User: The target is a type II toxin-antitoxin system VapC family toxin from a Candidatus Woesearchaeota archaeon.

Target sequence: MRYCLDSNVIIDMFRGETAIKAKLESMEHYCITPVVLCELFKGAYAAQGKDEAIKLVEAFLHSAELLEFNEHACRLFGQRYASLKQKGKTTQESDLMIACTALSHNCILVTRNTKDFVNVQGLRVISV

Starting nanobody, numbered sequentially along the chain: EVQLVESGGGLVQAGGSLRLSCVASGITLNSPLNAWYRQPPGNERDWVATILVKKPRYADSVKGRFTVSRDNAKNTLYLQMNSLEPEDTATYYCWDANNMIWGQGTLVTVSS

Co-folded model of the target and the binder:
Amino acid sequence: MRYCLDSNVIIDMFRGETAIKAKLESMEHYCITPVVLCELFKGAYAAQGKDEAIKLVEAFLHSAELLEFNEHACRLFGQRYASLKQKGKTTQESDLMIACTALSHNCILVTRNTKDFVNVQGLRVISV
Amino acid sequence: EVQLVESGGGLVQAGGSLRLSCVASGITLNSPLNAWYRQPPGNERDWVATILVKKPRYADSVKGRFTVSRDNAKNTLYLQMNSLEPEDTATYYCWDANNMIWGQGTLVTVSS
Repeated sequence: MRYCLDSNVIIDMFRGETAIKAKLESMEHYCITPVVLCELFKGAYAAQGKDEAIKLVEAFLHSAELLEFNEHACRLFGQRYASLKQKGKTTQESDLMIACTALSHNCILVTRNTKDFVNVQGLRVISV
Repeated sequence: EVQLVESGGGLVQAGGSLRLSCVASGITLNSPLNAWYRQPPGNERDWVATILVKKPRYADSVKGRFTVSRDNAKNTLYLQMNSLEPEDTATYYCWDANNMIWGQGTLVTVSS
């Protein structure tokens, strides 16, 4: 089973949150999306102690699978975007890209807030 | 007085084994991520192995030969190195991601 981690899960794990670390211990395979990786580097390059923050992101990436935002994910993005718009619902496009990448790879999305993803049909989401 | 201290390096013949230890003081190695890096003579420091929340990962050059582990009771990170090759000659460094600190390094020399 592959577990796709969103940015806040990764950030809070490194901040030392014991409950998140304990839940992540039960997960066998960590994945991230390109959008999440962009968010991590954006934070690292803006950080006080930039060189150390970048090394942390690089070290984490050695231990996680970087999922491809492939054609299947892009098709899912279009389908889910149109469905949400038809229902008068909005979501940030970056969150939808994360969700559709995880969905296209049959990953479980791991998040701090499941409500950001509740409207993405077919996506399995768990809270930590 | 926070520090990581590596030990277990030395001279070994090709095909041999060594076990490196990295003992932490002033912090707990209950970090979500710890790693081993190595610096060959005259070269840059390269990634060797990571342990992230009990999950080990390895550089391609050491897969199947090296094993990383962590003993929380002893506050120690280990690197078991088997089937050593002359190309493994380097100073080996322990790293703790949460505190962003390095050890002093331990020299491993593999003779042919």

All structures and outcomes here come from computed predictions, not binding measurements.

What does Pro32Leu do in the nanobody's CDR1?

Advisor: It scores below the starting design. Pro32 rests against the target's Met13 and Phe14, whereas leucine keeps Met13 and trades Phe14 for Gly16 and Lys21. Binder Leu33 also loses Phe14, and binder Lys54 loses its salt bridge to target Glu25, suggesting that the longer side chain shifts the fit.

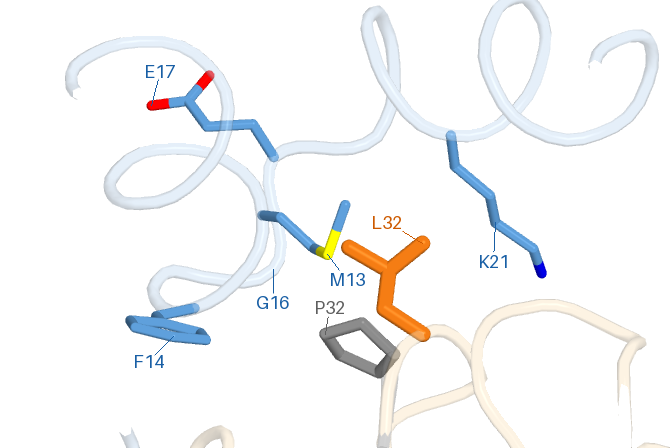
Pro32Leu near target Met13, Phe14 and Lys21, with the old side chain gray, the new one orange and target residues blue. In every panel, a dashed line is a polar contact in that particular model; the discussion ignores those that don't recur across predictions.

User: And Leu33Ile, next door?

Advisor: It is predicted to be severely damaging. Leucine touches the target's Phe14 and Ala59, and isoleucine touches Phe14 and Phe60. Binder Arg70 also comes near target Lys21, pairing like charges. Both side chains are hydrophobic and equal in size, so shape may matter here.

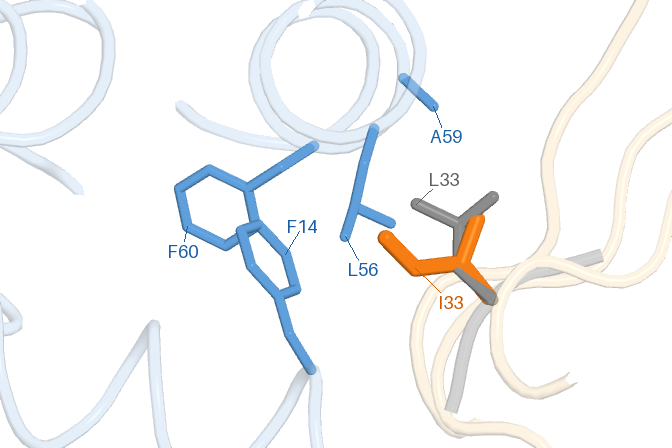
Leu33Ile with target Phe14, Ala59 and Phe60.

User: What about Val53Leu in CDR2?

Advisor: This mutant scores above the start and becomes the running best. Valine reaches the target's Leu24 and Glu25, and leucine adds Met13 and Lys21. Its extra length probably fills more of the nonpolar surface, which includes the lysine's hydrocarbon stem. Binder Lys55 also gains a hydrogen bond to target Tyr30.

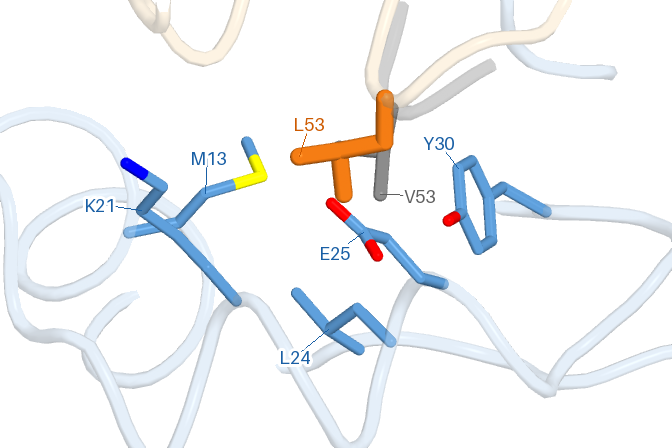
Val53Leu with target Met13, Lys21, Leu24 and Glu25.

User: With that carried forward, how does Asn30His + Leu33Met + Leu53Arg + Arg57Tyr fare?

Advisor: It scores far below the running best, with no reliable binding mode. The edits alter Asn30, which makes a backbone hydrogen bond with target Lys21, Arg57 beside target Ser63, and two interface leucines. A charge at the largely nonpolar site of position 53 is one suspect, but no edit is isolated.

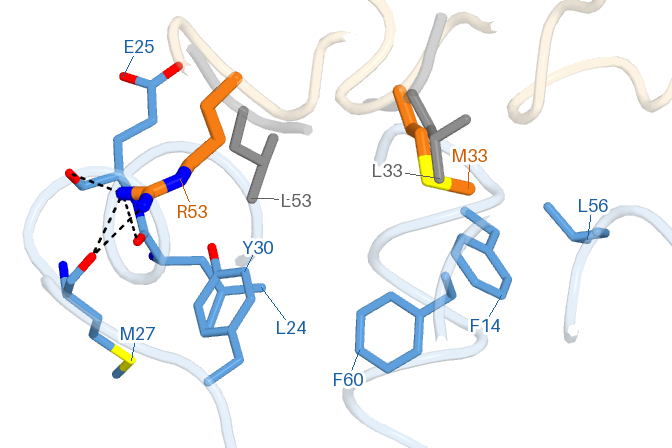
Leu53Arg and Leu33Met with target Phe14, Leu24, Glu25 and Phe60.

User: What does Leu33Arg do alone?

Advisor: It is predicted to be highly damaging, and the nanobody has no dependable placement. In the running best, Leu33 nestles against the target's Phe14, Ala59 and Phe60, a hydrophobic patch that probably cannot accommodate a long, charged side chain.

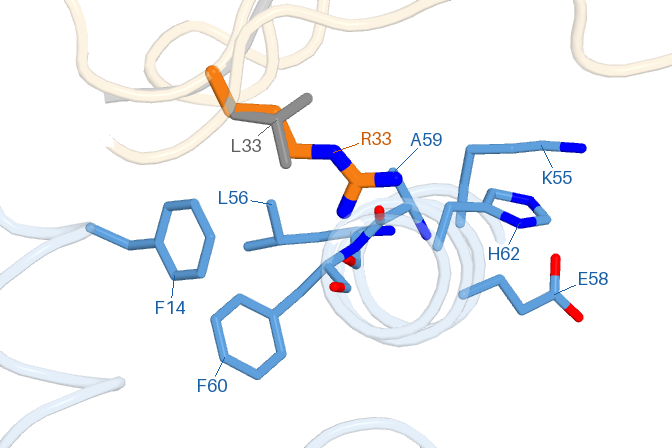
Leu33Arg laid onto the earlier design's pose, near target Phe14, Ala59 and Phe60.

User: And the opposite charge, Leu33Asp?

Advisor: This also scores far below the running best, and its docking is uncertain. Aspartate is closer to leucine in size, but burying its carboxylate against those nonpolar residues would strip away water without offering a partner.

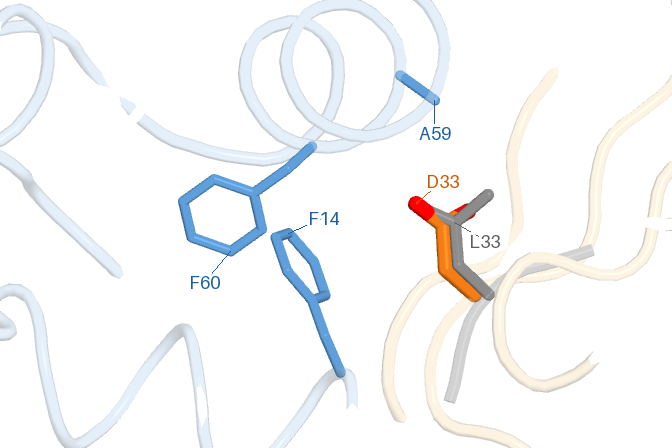
Leu33Asp with target Phe14, Ala59 and Phe60.

User: How about Leu52Gly in CDR2?

Advisor: The edit is predicted to be very damaging, leaving no credible complex. Leu52 sits among the target's Met13, Tyr30, Phe60 and Ser63. Glycine likely leaves that space empty and may loosen the loop too.

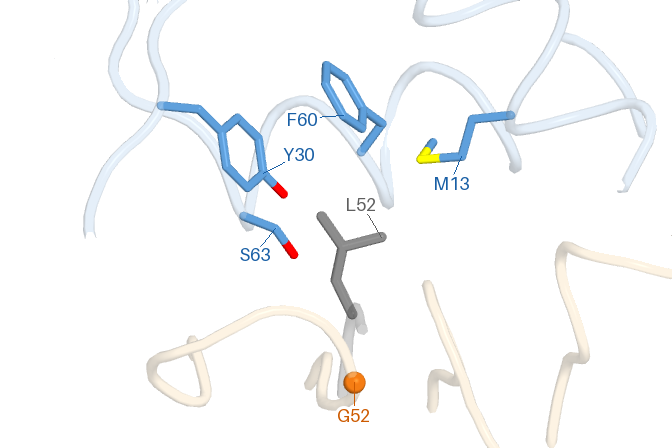
Leu52Gly with target Met13, Tyr30, Phe60 and Ser63.

User: What happens with Pro32Val + Lys55Asn + Arg57Lys + Met100Leu?

Advisor: The combination is predicted to be tolerated, scoring about level with the running best, which stays. Val32 keeps the target's Met13 and Phe14 and adds Lys21. Lys57 adds His62 to Ser63, and Leu100 in CDR3 still meets Glu52. Asn55 only grazes target His29 and Tyr30, giving up the lysine's hydrogen bonds to Tyr30 and the backbone of Glu25 and Met27. Binder Lys54's salt bridge goes too. Either these polar links matter little or the new packing offsets their loss.

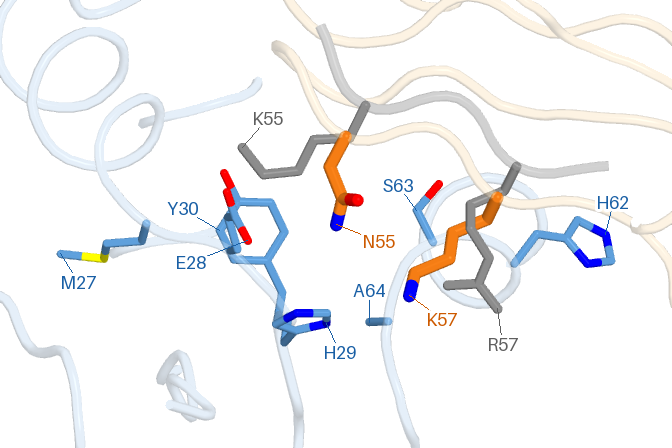
Lys55Asn and Arg57Lys with target Glu28, Tyr30, His62 and Ser63.

User: And Asn30Gln + Leu52Tyr + Lys54Met + Ala97Glu?

Advisor: This mutant scores far below the running best and yields no trustworthy arrangement. Tyrosine may crowd Leu52's site, Met54 cannot form a salt bridge with target Glu25, and Glu97 puts a charge where alanine brushes target Phe14 and Leu56. Any of these could contribute.

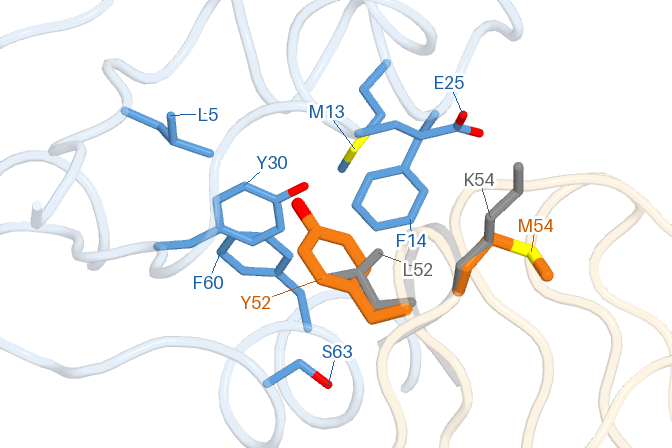
Leu52Tyr and Lys54Met laid onto the earlier design's pose, near target Met13, Glu25, Tyr30 and Phe60.

User: How does Pro32His + Leu33Ile + Lys54Arg + Lys55Thr do?

Advisor: It is predicted to be severely damaging, with the binding geometry unresolved. Both CDR1 residues on target Phe14 change, as do both lysines that reach target Glu25. Leu33Ile was very costly alone in the starting design, so it may be enough to explain this.

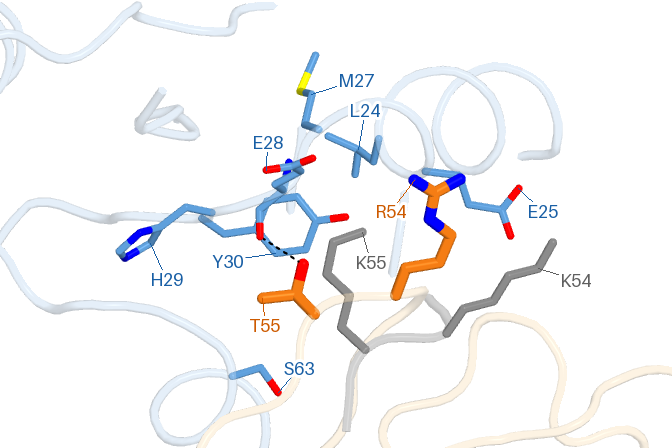
Lys55Thr and Lys54Arg with target Glu25, Met27, Glu28 and Tyr30.

User: What about Ser31Asp + Asn34Ala + Arg57Lys + Asn99Arg?

Advisor: The set is predicted to be advantageous, and all four edits enter the running best. Ser31 had no stable target contact, while Asp31 makes a backbone hydrogen bond with target Lys21, replacing the one from binder Asn30. A negative charge may also suit that lysine's surroundings. Lys57 keeps target Ser63, and binder Ala97 settles against target Phe14. Positions 34 and 99 make no lasting contact before or after, and no single edit can take the credit.

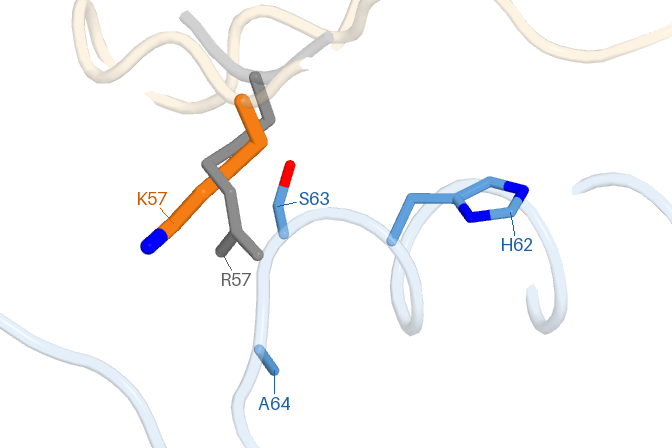
Arg57Lys with target His62, Ser63 and Ala64.

User: From there, what does Asp31Ser + Pro32Arg + Leu52Ser + Ala97Lys do?

Advisor: It scores far below the running best, and no convincing pose emerges. Besides reverting position 31, it places positive charges at two sites touching target Phe14 and shrinks Leu52 to a polar residue. Poorer nonpolar packing is a plausible shared cause.

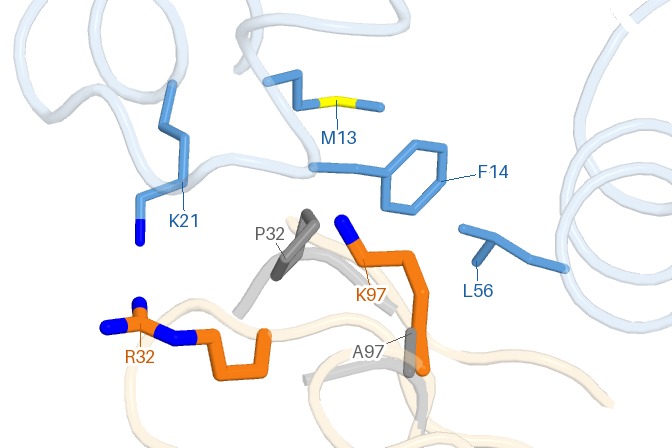
Pro32Arg and Ala97Lys laid onto the earlier design's pose, near target Met13, Phe14, Lys21 and Leu56.

User: And Asp31Tyr alone?

Advisor: That is predicted to be damaging. The bond with target Lys21 disappears, and tyrosine instead leans on target Phe14 and hydrogen bonds to its backbone. Binder Leu53 gains target Tyr30, but Ala97 loses Phe14, so the ring may displace a useful contact.

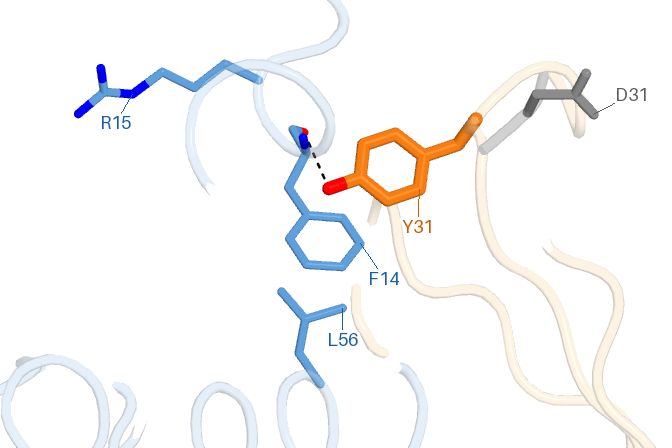
Asp31Tyr with target Phe14, Arg15 and Leu56.

User: How does Leu52Asn compare?

Advisor: It scores far below the running best, without a well-defined complex. Asparagine roughly resembles leucine in shape, but its amide is polar. Together with the glycine result, this suggests that the site between target Met13, Tyr30 and Phe60 needs hydrophobic bulk.

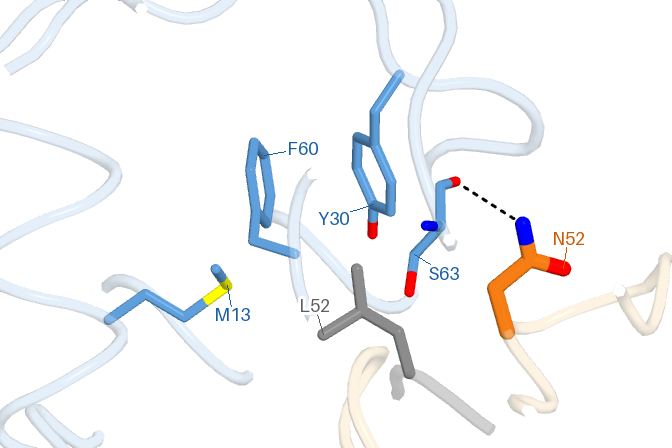
Leu52Asn with target Met13, Tyr30, Phe60 and Ser63.

User: What about Asp31Leu + Thr50Ala + Leu52Phe + Ala97Ile?

Advisor: These edits are predicted to be highly damaging, and the nanobody's position is uncertain. They replace the aspartate by target Lys21, trim a threonine that skims target Ala59, His62 and Ser63, and enlarge two residues on the hydrophobic patch. Phenylalanine may be too big for position 52, though it is not tested alone.

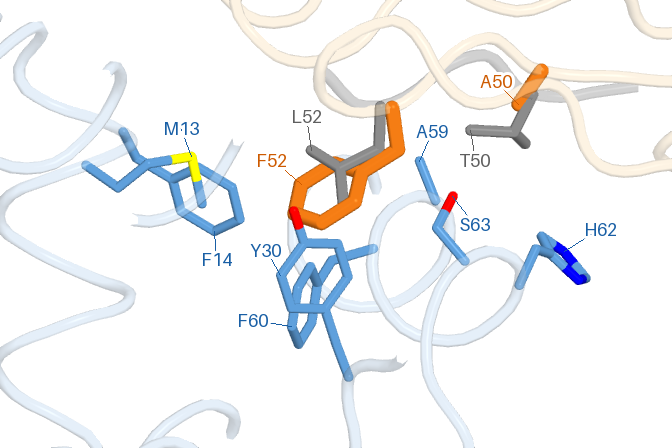
Leu52Phe and Thr50Ala with target Met13, Tyr30, Phe60 and Ser63.

User: And Lys57Trp in CDR2?

Advisor: It scores below the running best. Tryptophan touches target Ser63 just as lysine does and gains nothing, while binder Leu33 loses target Phe60. The bulky ring may nudge the nanobody, but the contacts do not fully explain the drop.

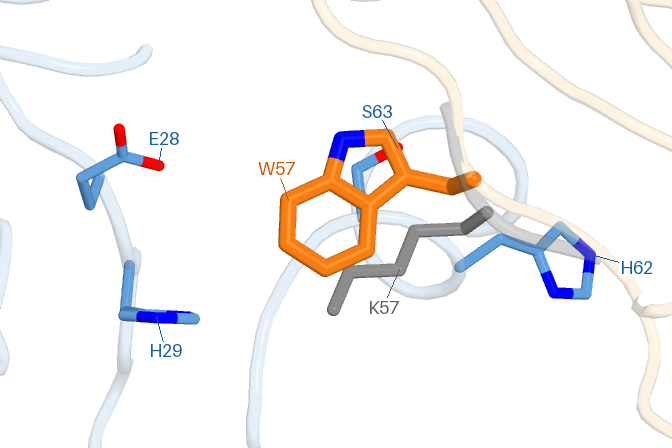
Lys57Trp with target His62 and Ser63.

User: What does Leu33Asp + Leu53Phe + Lys57Gln + Ala97Val do?

Advisor: The mutant is predicted to be severely damaging. Asp33 leaves the hydrophobic patch for a salt bridge with target Lys21. Phe53 trades the target's Lys21 for Tyr30, Val97 trades Phe14 for Leu56, and Gln57 keeps Ser63. Binder Pro32 loses target Met13 and Phe14, and Leu52 loses Met13. New hydrogen bonds from binder Asn98 and Trp102 apparently cannot make up for the lost packing.

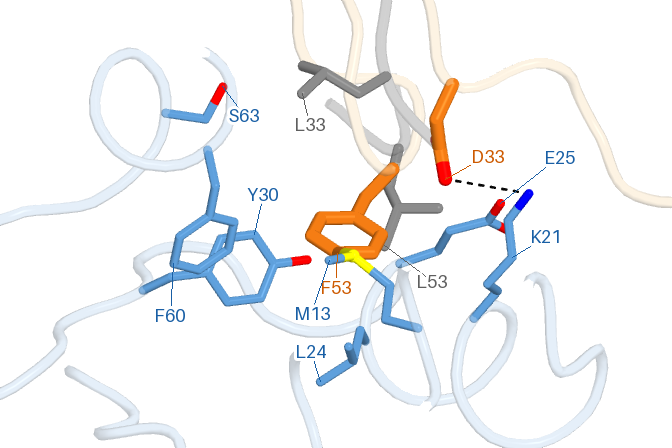
Leu53Phe and Leu33Asp with target Met13, Lys21, Tyr30 and Phe60.

User: And Pro32Val + Leu33Phe + Leu53Val + Ala97Ile?

Advisor: This scores far below the running best. Phe33 and Ile97 both add target Leu56, but Val32 loses Phe14, and Val53 gives up Met13 and Lys21. Binder Lys55 also loses its hydrogen bonds to target Tyr30 and the Glu25 backbone. Undoing Val53Leu probably contributes, and the larger side chains may crowd each other.

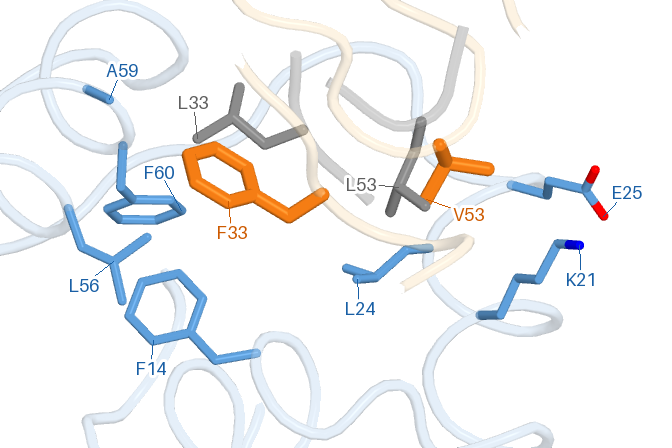
Leu33Phe and Leu53Val with target Phe14, Leu24, Leu56 and Phe60.

User: Which design is best overall, and what does this target want?

Advisor: The best carries Ser31Asp + Asn34Ala + Val53Leu + Arg57Lys + Asn99Arg. It scores far above the start, with a confidently predicted interface.

Final sequence: EVQLVESGGGLVQAGGSLRLSCVASGITLNDPLAAWYRQPPGNERDWVATILLKKPKYADSVKGRFTVSRDNAKNTLYLQMNSLEPEDTATYYCWDANRMIWGQGTLVTVSS

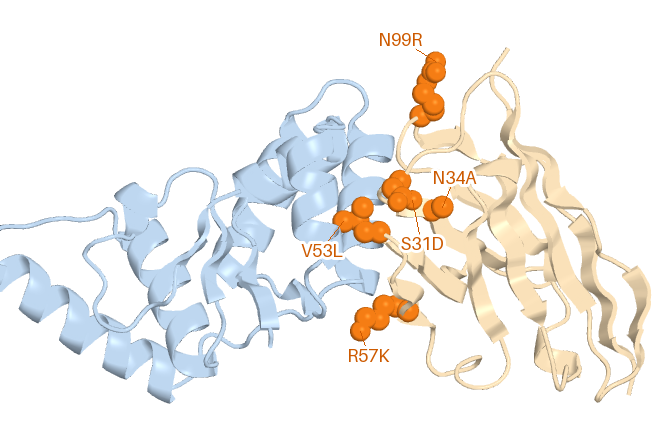
The whole final complex, with the target pale blue, the binder pale orange and side chains that differ from the start as orange spheres.

The predictions favor closely fitting leucines at three binder positions: 33 against target Phe14, Ala59 and Phe60; 52 among Met13, Tyr30, Phe60 and Ser63; and 53 across Met13, Lys21, Leu24 and Glu25. Around these, they favor compact Pro32 and Ala97 on target Phe14, and Asp31 over tyrosine beside target Lys21.

At the rim, binder Lys54 and Lys55 reach target Glu25 and Tyr30, though their polar bonds appear less critical, and position 57 prefers lysine to tryptophan. Binder Trp47, Trp95, Met100 and Trp102 cover the target helix spanning Glu52 to His62, but their importance is largely untested.

The predictions argue against charge or isoleucine at 33, glycine or a polar residue at 52, and added bulk that disturbs the packing on the target's Met13, Phe14 and Phe60.